# Nanobody variants against a putative pterin-4-alpha-carbinolamine dehydratase

The target is a putative pterin-4-alpha-carbinolamine dehydratase from Pseudomonadota.

Target sequence: MIHKLTSEERKTRLEGLPHWTAVPGRDAIQRSLRFADFNEAFGFMTRIAIKAQEMNHHPEWFNVYNRVDITLSTHDAHGLTERDILLAQFIDHVCAHTQPAA

Starting nanobody, numbered sequentially: QVQLVETGGGLVQPGGSLRLSCTASGFTFSDYFMNWVRQAPGKGLEWLSSIMPNDGTTLYADSVKGRFTISRDNAKNTLYLQMNSLQPDDTAVYFCAKVDFPGSRTFKIYWGQGTQVTVSS

Predicted complex (target, then binder):
């Protein structure tokens, strides 16, 4: 059973995710990324997709050319869960090694 | 039906080289990004490299950059991975993969059966 994070858990875990912001009106977090070009953006999405399949947990995302907007939430739990936090941490790790524009 | 078949794995000594091949069918190979991914014993999946359909632009993980070279032959529907300077840490099952993004919350990964690479003296 996937557990929705409590308010205290969410507060604590999000302190470790400073690049992510709350989505107005949803229990969800988002990060917007820009890459040097489409190839870098697509490569990034491919790396995240492979991890997401391993975790059995999928992001919501939007891509136009070099822009990738990512929203994380667990639909069955109607909010943030541990899976969202772990995936956000992985995304941040990948970004730290590819240095997309902020 | 998408089908991917990897060949070329085997046993090699440290410092050696191998070339992997992946034969594709069931889709228009030349239209899609193609990928190499590996899984070392007891480890998760590690993306290694991608190659673009149009201009042949390549991307590499830091762990293999400079040692591995991805290439494709669209006329033969074949993806390649040239692996040089192999070390014991490169021991893994190597998969080629097709990754599709059909919707905002979905992706689909098509895998081959994998080919074993063992680097050992």
């Amino acid at each position: 059973m996937i557990h929705k994070l409590t308010s205290e858990e969410r507060k604590t875990r999000l302190e470790g995710l400073p690049h992510w912001t709350a989505v107005p009106g949803r229990d969800a977090i988002q990060r917007s990324l820009r890459f040097a070009d489409f190839n870098e953006a697509f490569g990034f999405m491919t790396r995240i997709a492979i991890k997401a399949q391993e975790m059995n947990h999928h992001p919501e995302w939007f891509n136009v050319y070099n822009r990738v907007d990512i929203t994380l939430s667990t639909h069955d739990a109607h909010g943030l869960t541990e899976r969202d936090i772990l995936l956000a941490q992985f995304i941040d790790h990948v970004c730290a090694h590819t240095q997309p524009a902020a | 039906q998408v089908q991917l078949v990897e060949t070329g794995g085997g046993l090699v000594q440290p410092g050696g080289s191998l070339r992997l091949s992946c034969t594709a069918s069931g889709f228009t190979f030349s239209d899609y990004f193609m990928n190499w991914v590996r899984q070392a014993p007891g480890k998760g999946l590690e993306w290694l490299s991608s190659i673009m359909p149009n201009d042949g632009t390549t991307l590499y993980a830091d762990s293999v950059k400079g040692r591995f070279t991805i290439s494709r032959d669209n006329a033969k529907n074949t993806l390649y991975l040239q692996m040089n300077s192999l070390q014991p840490d490169d021991t893994a099952v190597y998969f080629c993969a097709k990754v599709d993004f059909p919707g905002s919350r979905t992706f689909k990964i098509y895998w081959g059966q994998g080919t074993q690479v063992t680097v050992s003296s």

Every structure and every judgment about binding here comes from computation rather than measurement.

## R105S

In the binder's CDR3, R105 lies against target E60 and forms a salt bridge with it. What happens when serine takes its place?

The substitution is predicted to stabilize the complex, and this mutant becomes the parent. S105 hydrogen-bonds to the backbone of target W61 through both its backbone and its side chain. Close pairing with this strand appears to outweigh the salt bridge.

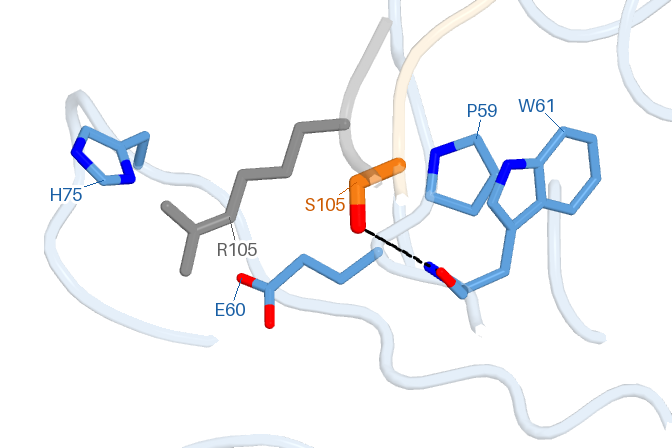
R105S is shown with the old side chain gray, the new one orange, and target P59, E60, W61 and H75 blue. The close-ups each come from a single predicted structure, whose polar contacts are dashed; the text counts only contacts that most of the models share.

## T57F

T57 in CDR2 only grazes target N39. How does phenylalanine compare?

Predicted stability is essentially unchanged, so the parent stays. F57 rests on target N39 and E40, and binder L59 meets target G43, but covering this largely polar patch probably earns little.

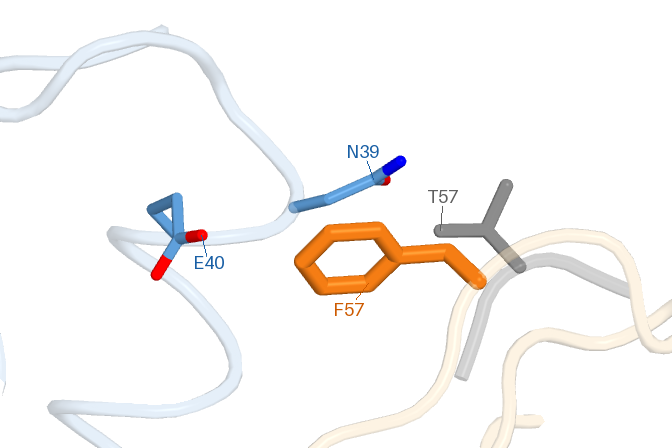
T57F appears beside target N39 and E40.

## M52N

M52, also in CDR2, leans on target N39. What does asparagine do here?

It is predicted to stabilize the complex and joins R105S in the parent. N52 hydrogen-bonds to target N39, whose amide likely suits a polar partner better than a greasy one.

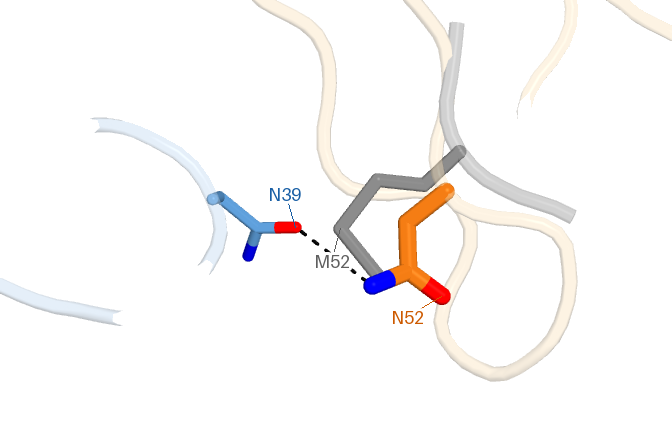
M52N is drawn with target N39.

## F33L

F33 in CDR1 sits against target F38 and F42. What follows a change to leucine?

Strong destabilization of the complex is predicted. L33 touches target F42 and T46 but misses F38. Binder V37 reaches target I50, while binder L45 loses target I50 and E54, and binder N52 loses its hydrogen bond. Leucine may be too short to fill the ring's place.

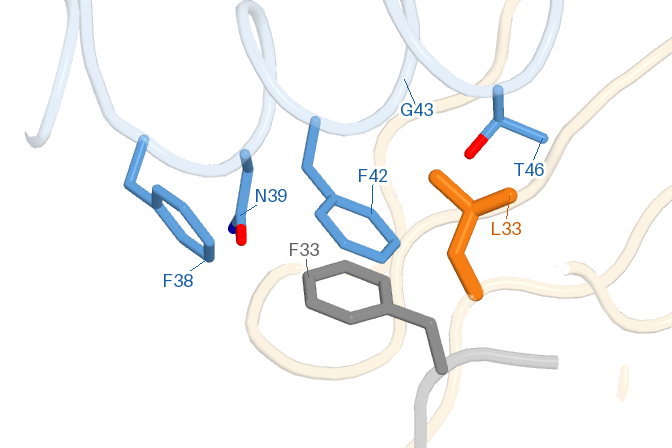
F33L is shown among target F38, N39, F42, G43 and T46.

## F33M

The parent keeps F33 against target F38 and F42. How does methionine fare there?

This mutant is predicted to destabilize the complex greatly. M33 contacts only target F42, suggesting that a flexible chain cannot replace a broad, flat ring against two aromatic residues.

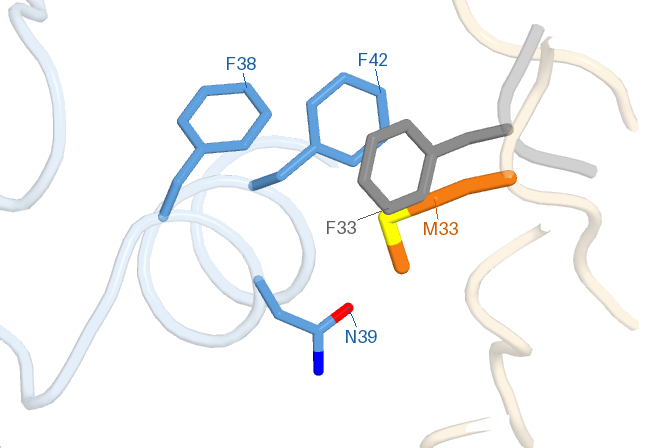
F33M appears with target F38, N39 and F42.

## F101Y

F101 in CDR3 nestles among target F42, M45, A49 and W61. What is the effect of adding a hydroxyl?

Tyrosine is predicted to destabilize the complex. Y101 hydrogen-bonds to target T46 and to the backbone of target M45 and T46, but loses A49. The new bonds may not repay the cost of burying a polar group in a hydrophobic pocket.

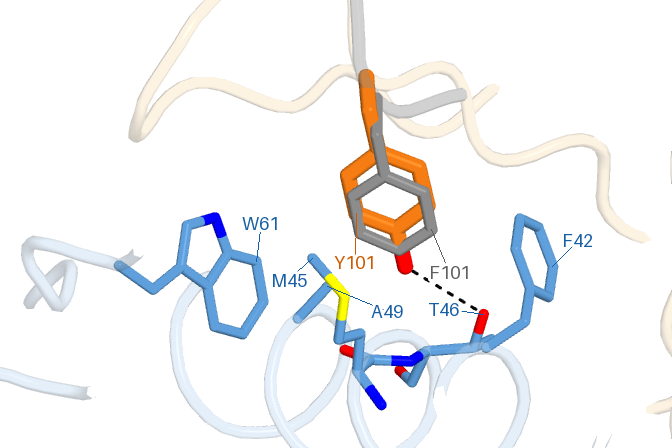
F101Y is drawn with target F42, M45, T46, A49 and W61.

## F33V, L59D and S105D

Binder F33 contacts target F38 and F42, and L59 in CDR2 brushes target N39, E40 and G43. Binder S105 touches target E60 and bonds to the W61 backbone. What comes of a valine and two aspartates, respectively?

Together they are predicted to destabilize the complex severely. No reliable binding arrangement emerges, so contacts cannot explain the result or single out one substitution.

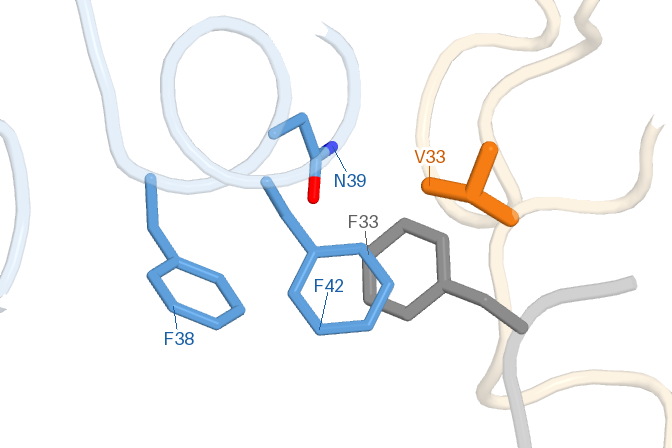
F33V is shown with target F38, N39 and F42.

## I109A

I109 in CDR3 lies along target A49, I50 and Q53. How does alanine perform?

The prediction is a much less stable complex. A109 makes no lasting contact with the target, although binder V37 picks up target I50. Isoleucine's bulk seems necessary to cover this stretch of helix.

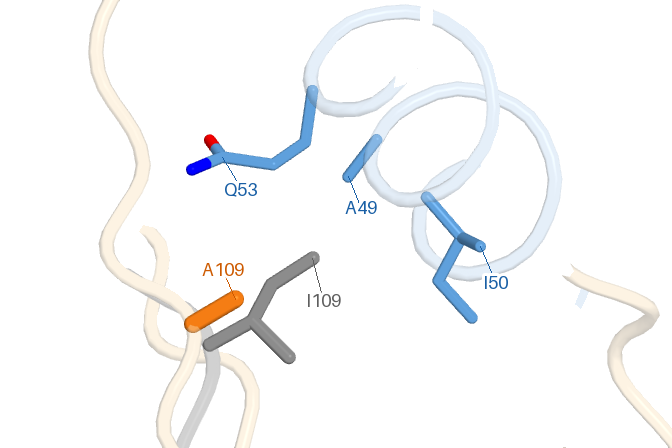
I109A appears beside target A49, I50 and Q53.

## F33I

What if isoleucine replaces binder F33, the neighbor of target F38 and F42?

The substitution is predicted to destabilize the complex, though less than leucine or methionine. I33 keeps target F42 and loses F38, again suggesting that the ring's reach matters. The contacts do not explain the milder penalty.

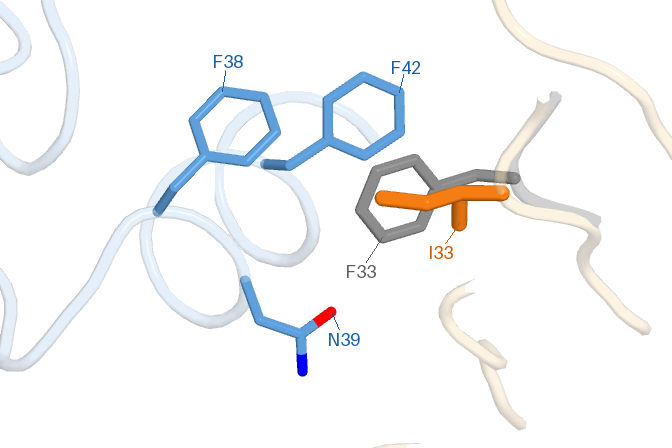
F33I is drawn with target F38, N39 and F42.

## S105G

Binder S105 rests on target E60 and bonds to the W61 backbone through its own backbone and hydroxyl. What does glycine change?

Removing the side chain is predicted to destabilize the complex. G105 keeps only the backbone bond to target W61, while binder F33 gains target N39. The hydroxyl probably contributes, and glycine may also loosen the loop.

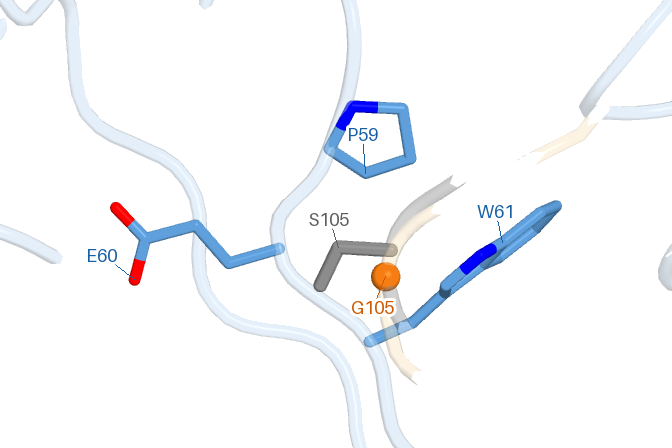
S105G is shown with target P59, E60 and W61.

## V99A

V99 in CDR3 contacts target T46. What happens when it shrinks to alanine?

The complex is predicted to be about as stable as before, and the parent keeps valine. A99 merely skims target F42 and T46, but binder F101 now meets target T46 and binder V37 meets target I50, which may compensate.

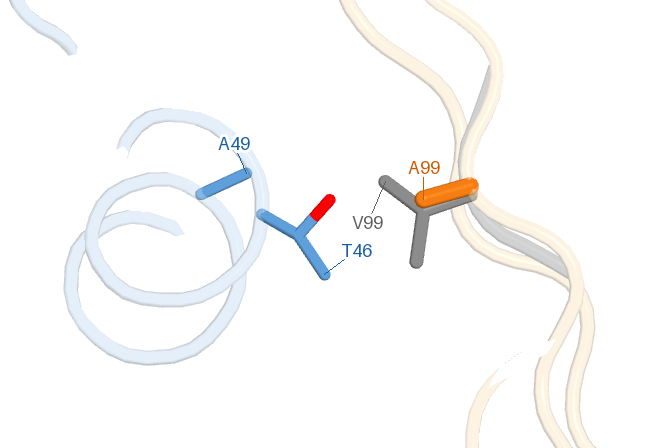
V99A appears with target T46 and A49.

## F33P

How does proline serve in place of binder F33, next to target F38 and F42?

It is predicted to destabilize the complex sharply. P33 touches only target F42. Binder D55 gains a hydrogen bond to target N39, but binder N52 loses its own, binder T57 slips off that residue, and binder S105 leaves target E60. Besides removing the aromatic ring, proline may distort CDR1.

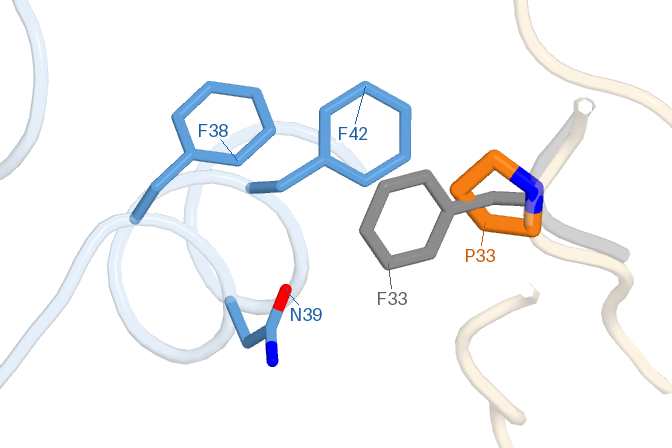
F33P is drawn beside target F38, N39 and F42.

## D55G, T106Q and I109E

D55 in CDR2 lightly touches target N39, T106 in CDR3 grazes target W61, and binder I109 covers target A49, I50 and Q53. What results from changing all three?

A large loss of complex stability is predicted. The nanobody shifts, G55 and Q106 hold no consistent contact, and E109 reaches only target Q53. Binder F33 also loses target F38, and binder S105 loses target E60. A charge beside the hydrophobic helix face is a plausible cause, though this mutant does not isolate it.

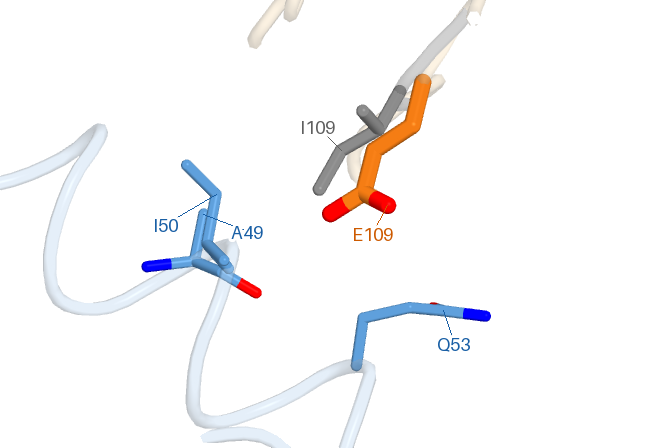
I109E is shown with target A49, I50 and Q53.

## I109H

With binder I109 still against target A49, I50 and Q53, how does histidine compare?

This substitution is predicted to destabilize the complex strongly. The modelled arrangement is too uncertain to supply contacts, but a polar ring may be a poor match for target A49 and I50.

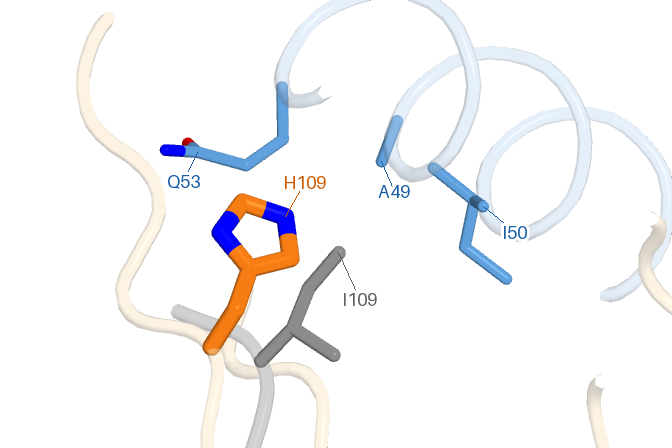
I109H appears with target A49, I50 and Q53.

## F107I

F107 in CDR3 spans target A49, A52, Q53, H58 and W61. What does isoleucine do there?

The complex is predicted to become less stable. I107 retains target A49, H58 and W61 but gives up A52 and Q53, and binder S105 loses its backbone-to-backbone bond with target W61. The smaller side chain probably underfills the site.

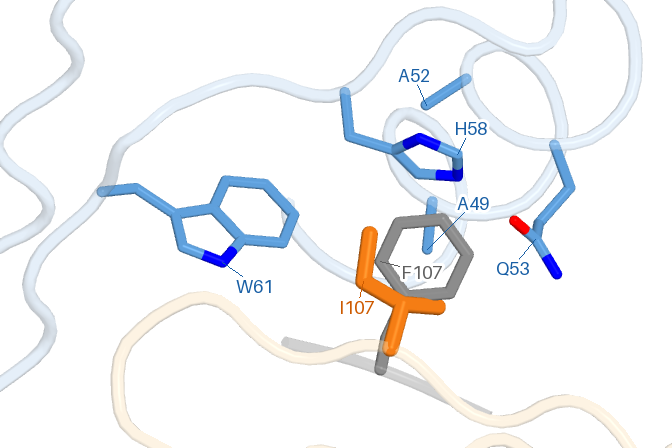
F107I is drawn among target A49, A52, Q53, H58 and W61.

## T57Y, S104G and F107W

In the current parent, T57 rests on target N39, S104 in CDR3 brushes target W61, and binder F107 contacts target A49, A52, Q53, H58 and W61. How do tyrosine, glycine and tryptophan fare together?

The combination is predicted to stabilize the complex and becomes the parent. Y57 keeps target N39 and hydrogen-bonds to E40, while G104 still only brushes target W61. W107 lies against target A49, A52, H58, P59 and W61 and hydrogen-bonds to Q53.

Elsewhere, binder F33 gains target N39 and binder D62 gains target H97, although binder S105 loses its backbone-to-backbone bond. Rings that also donate hydrogen bonds may suit these partly polar sites, but no single substitution can take the credit.

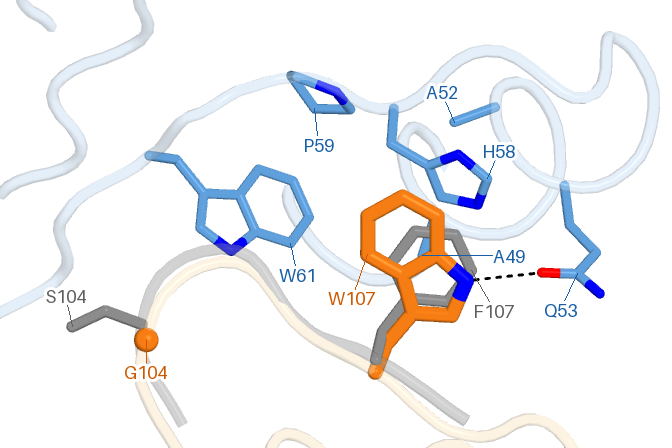
F107W and S104G are shown with target A49, A52, Q53, H58, P59 and W61.

## R105S, M52N, T57Y, S104G and F107W combined

The best design carries these five substitutions and is predicted to form a far more stable complex than the starting nanobody, with a confidently modelled interface.

Final sequence: QVQLVETGGGLVQPGGSLRLSCTASGFTFSDYFMNWVRQAPGKGLEWLSSINPNDGYTLYADSVKGRFTISRDNAKNTLYLQMNSLQPDDTAVYFCAKVDFPGGSTWKIYWGQGTQVTVSS

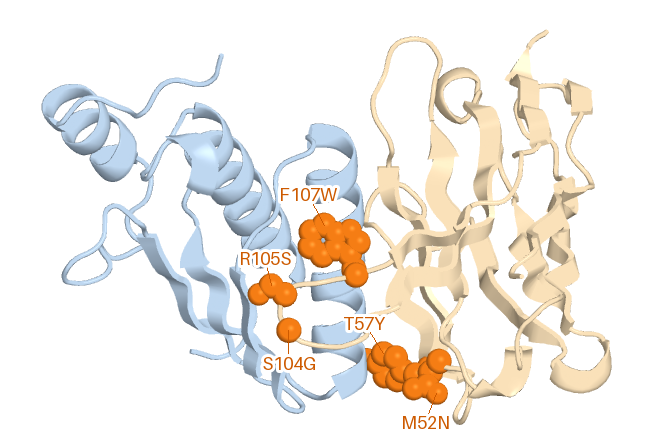
The whole final complex shows the target in pale blue, the binder in pale orange, and side chains that differ from the start as orange spheres.

## What this target wants from a binder

The predictions favor a hydrophobic core against the target's helical face. That means phenylalanine at binder position 33 for target F38 and F42, phenylalanine at 101 for the pocket around target M45 and W61, and isoleucine at 109 beside target I50. Position 107 appears to want a large aromatic residue. Framework L45, W47 and W111 also contact target I50 in the final model, though they are never varied.

Around that core, the predictions favor hydrogen-bonding partners: binder N52 for target N39, and binder S105 for the backbone of target W61. Binder Y57 and W107 fit this pattern, but are supported only jointly with G104.

The changes to avoid are those predicted to destabilize the complex: nonaromatic residues at binder position 33, a hydroxyl on the ring at 101, arginine or glycine at 105, a smaller aliphatic residue at 107, and small or polar residues at 109.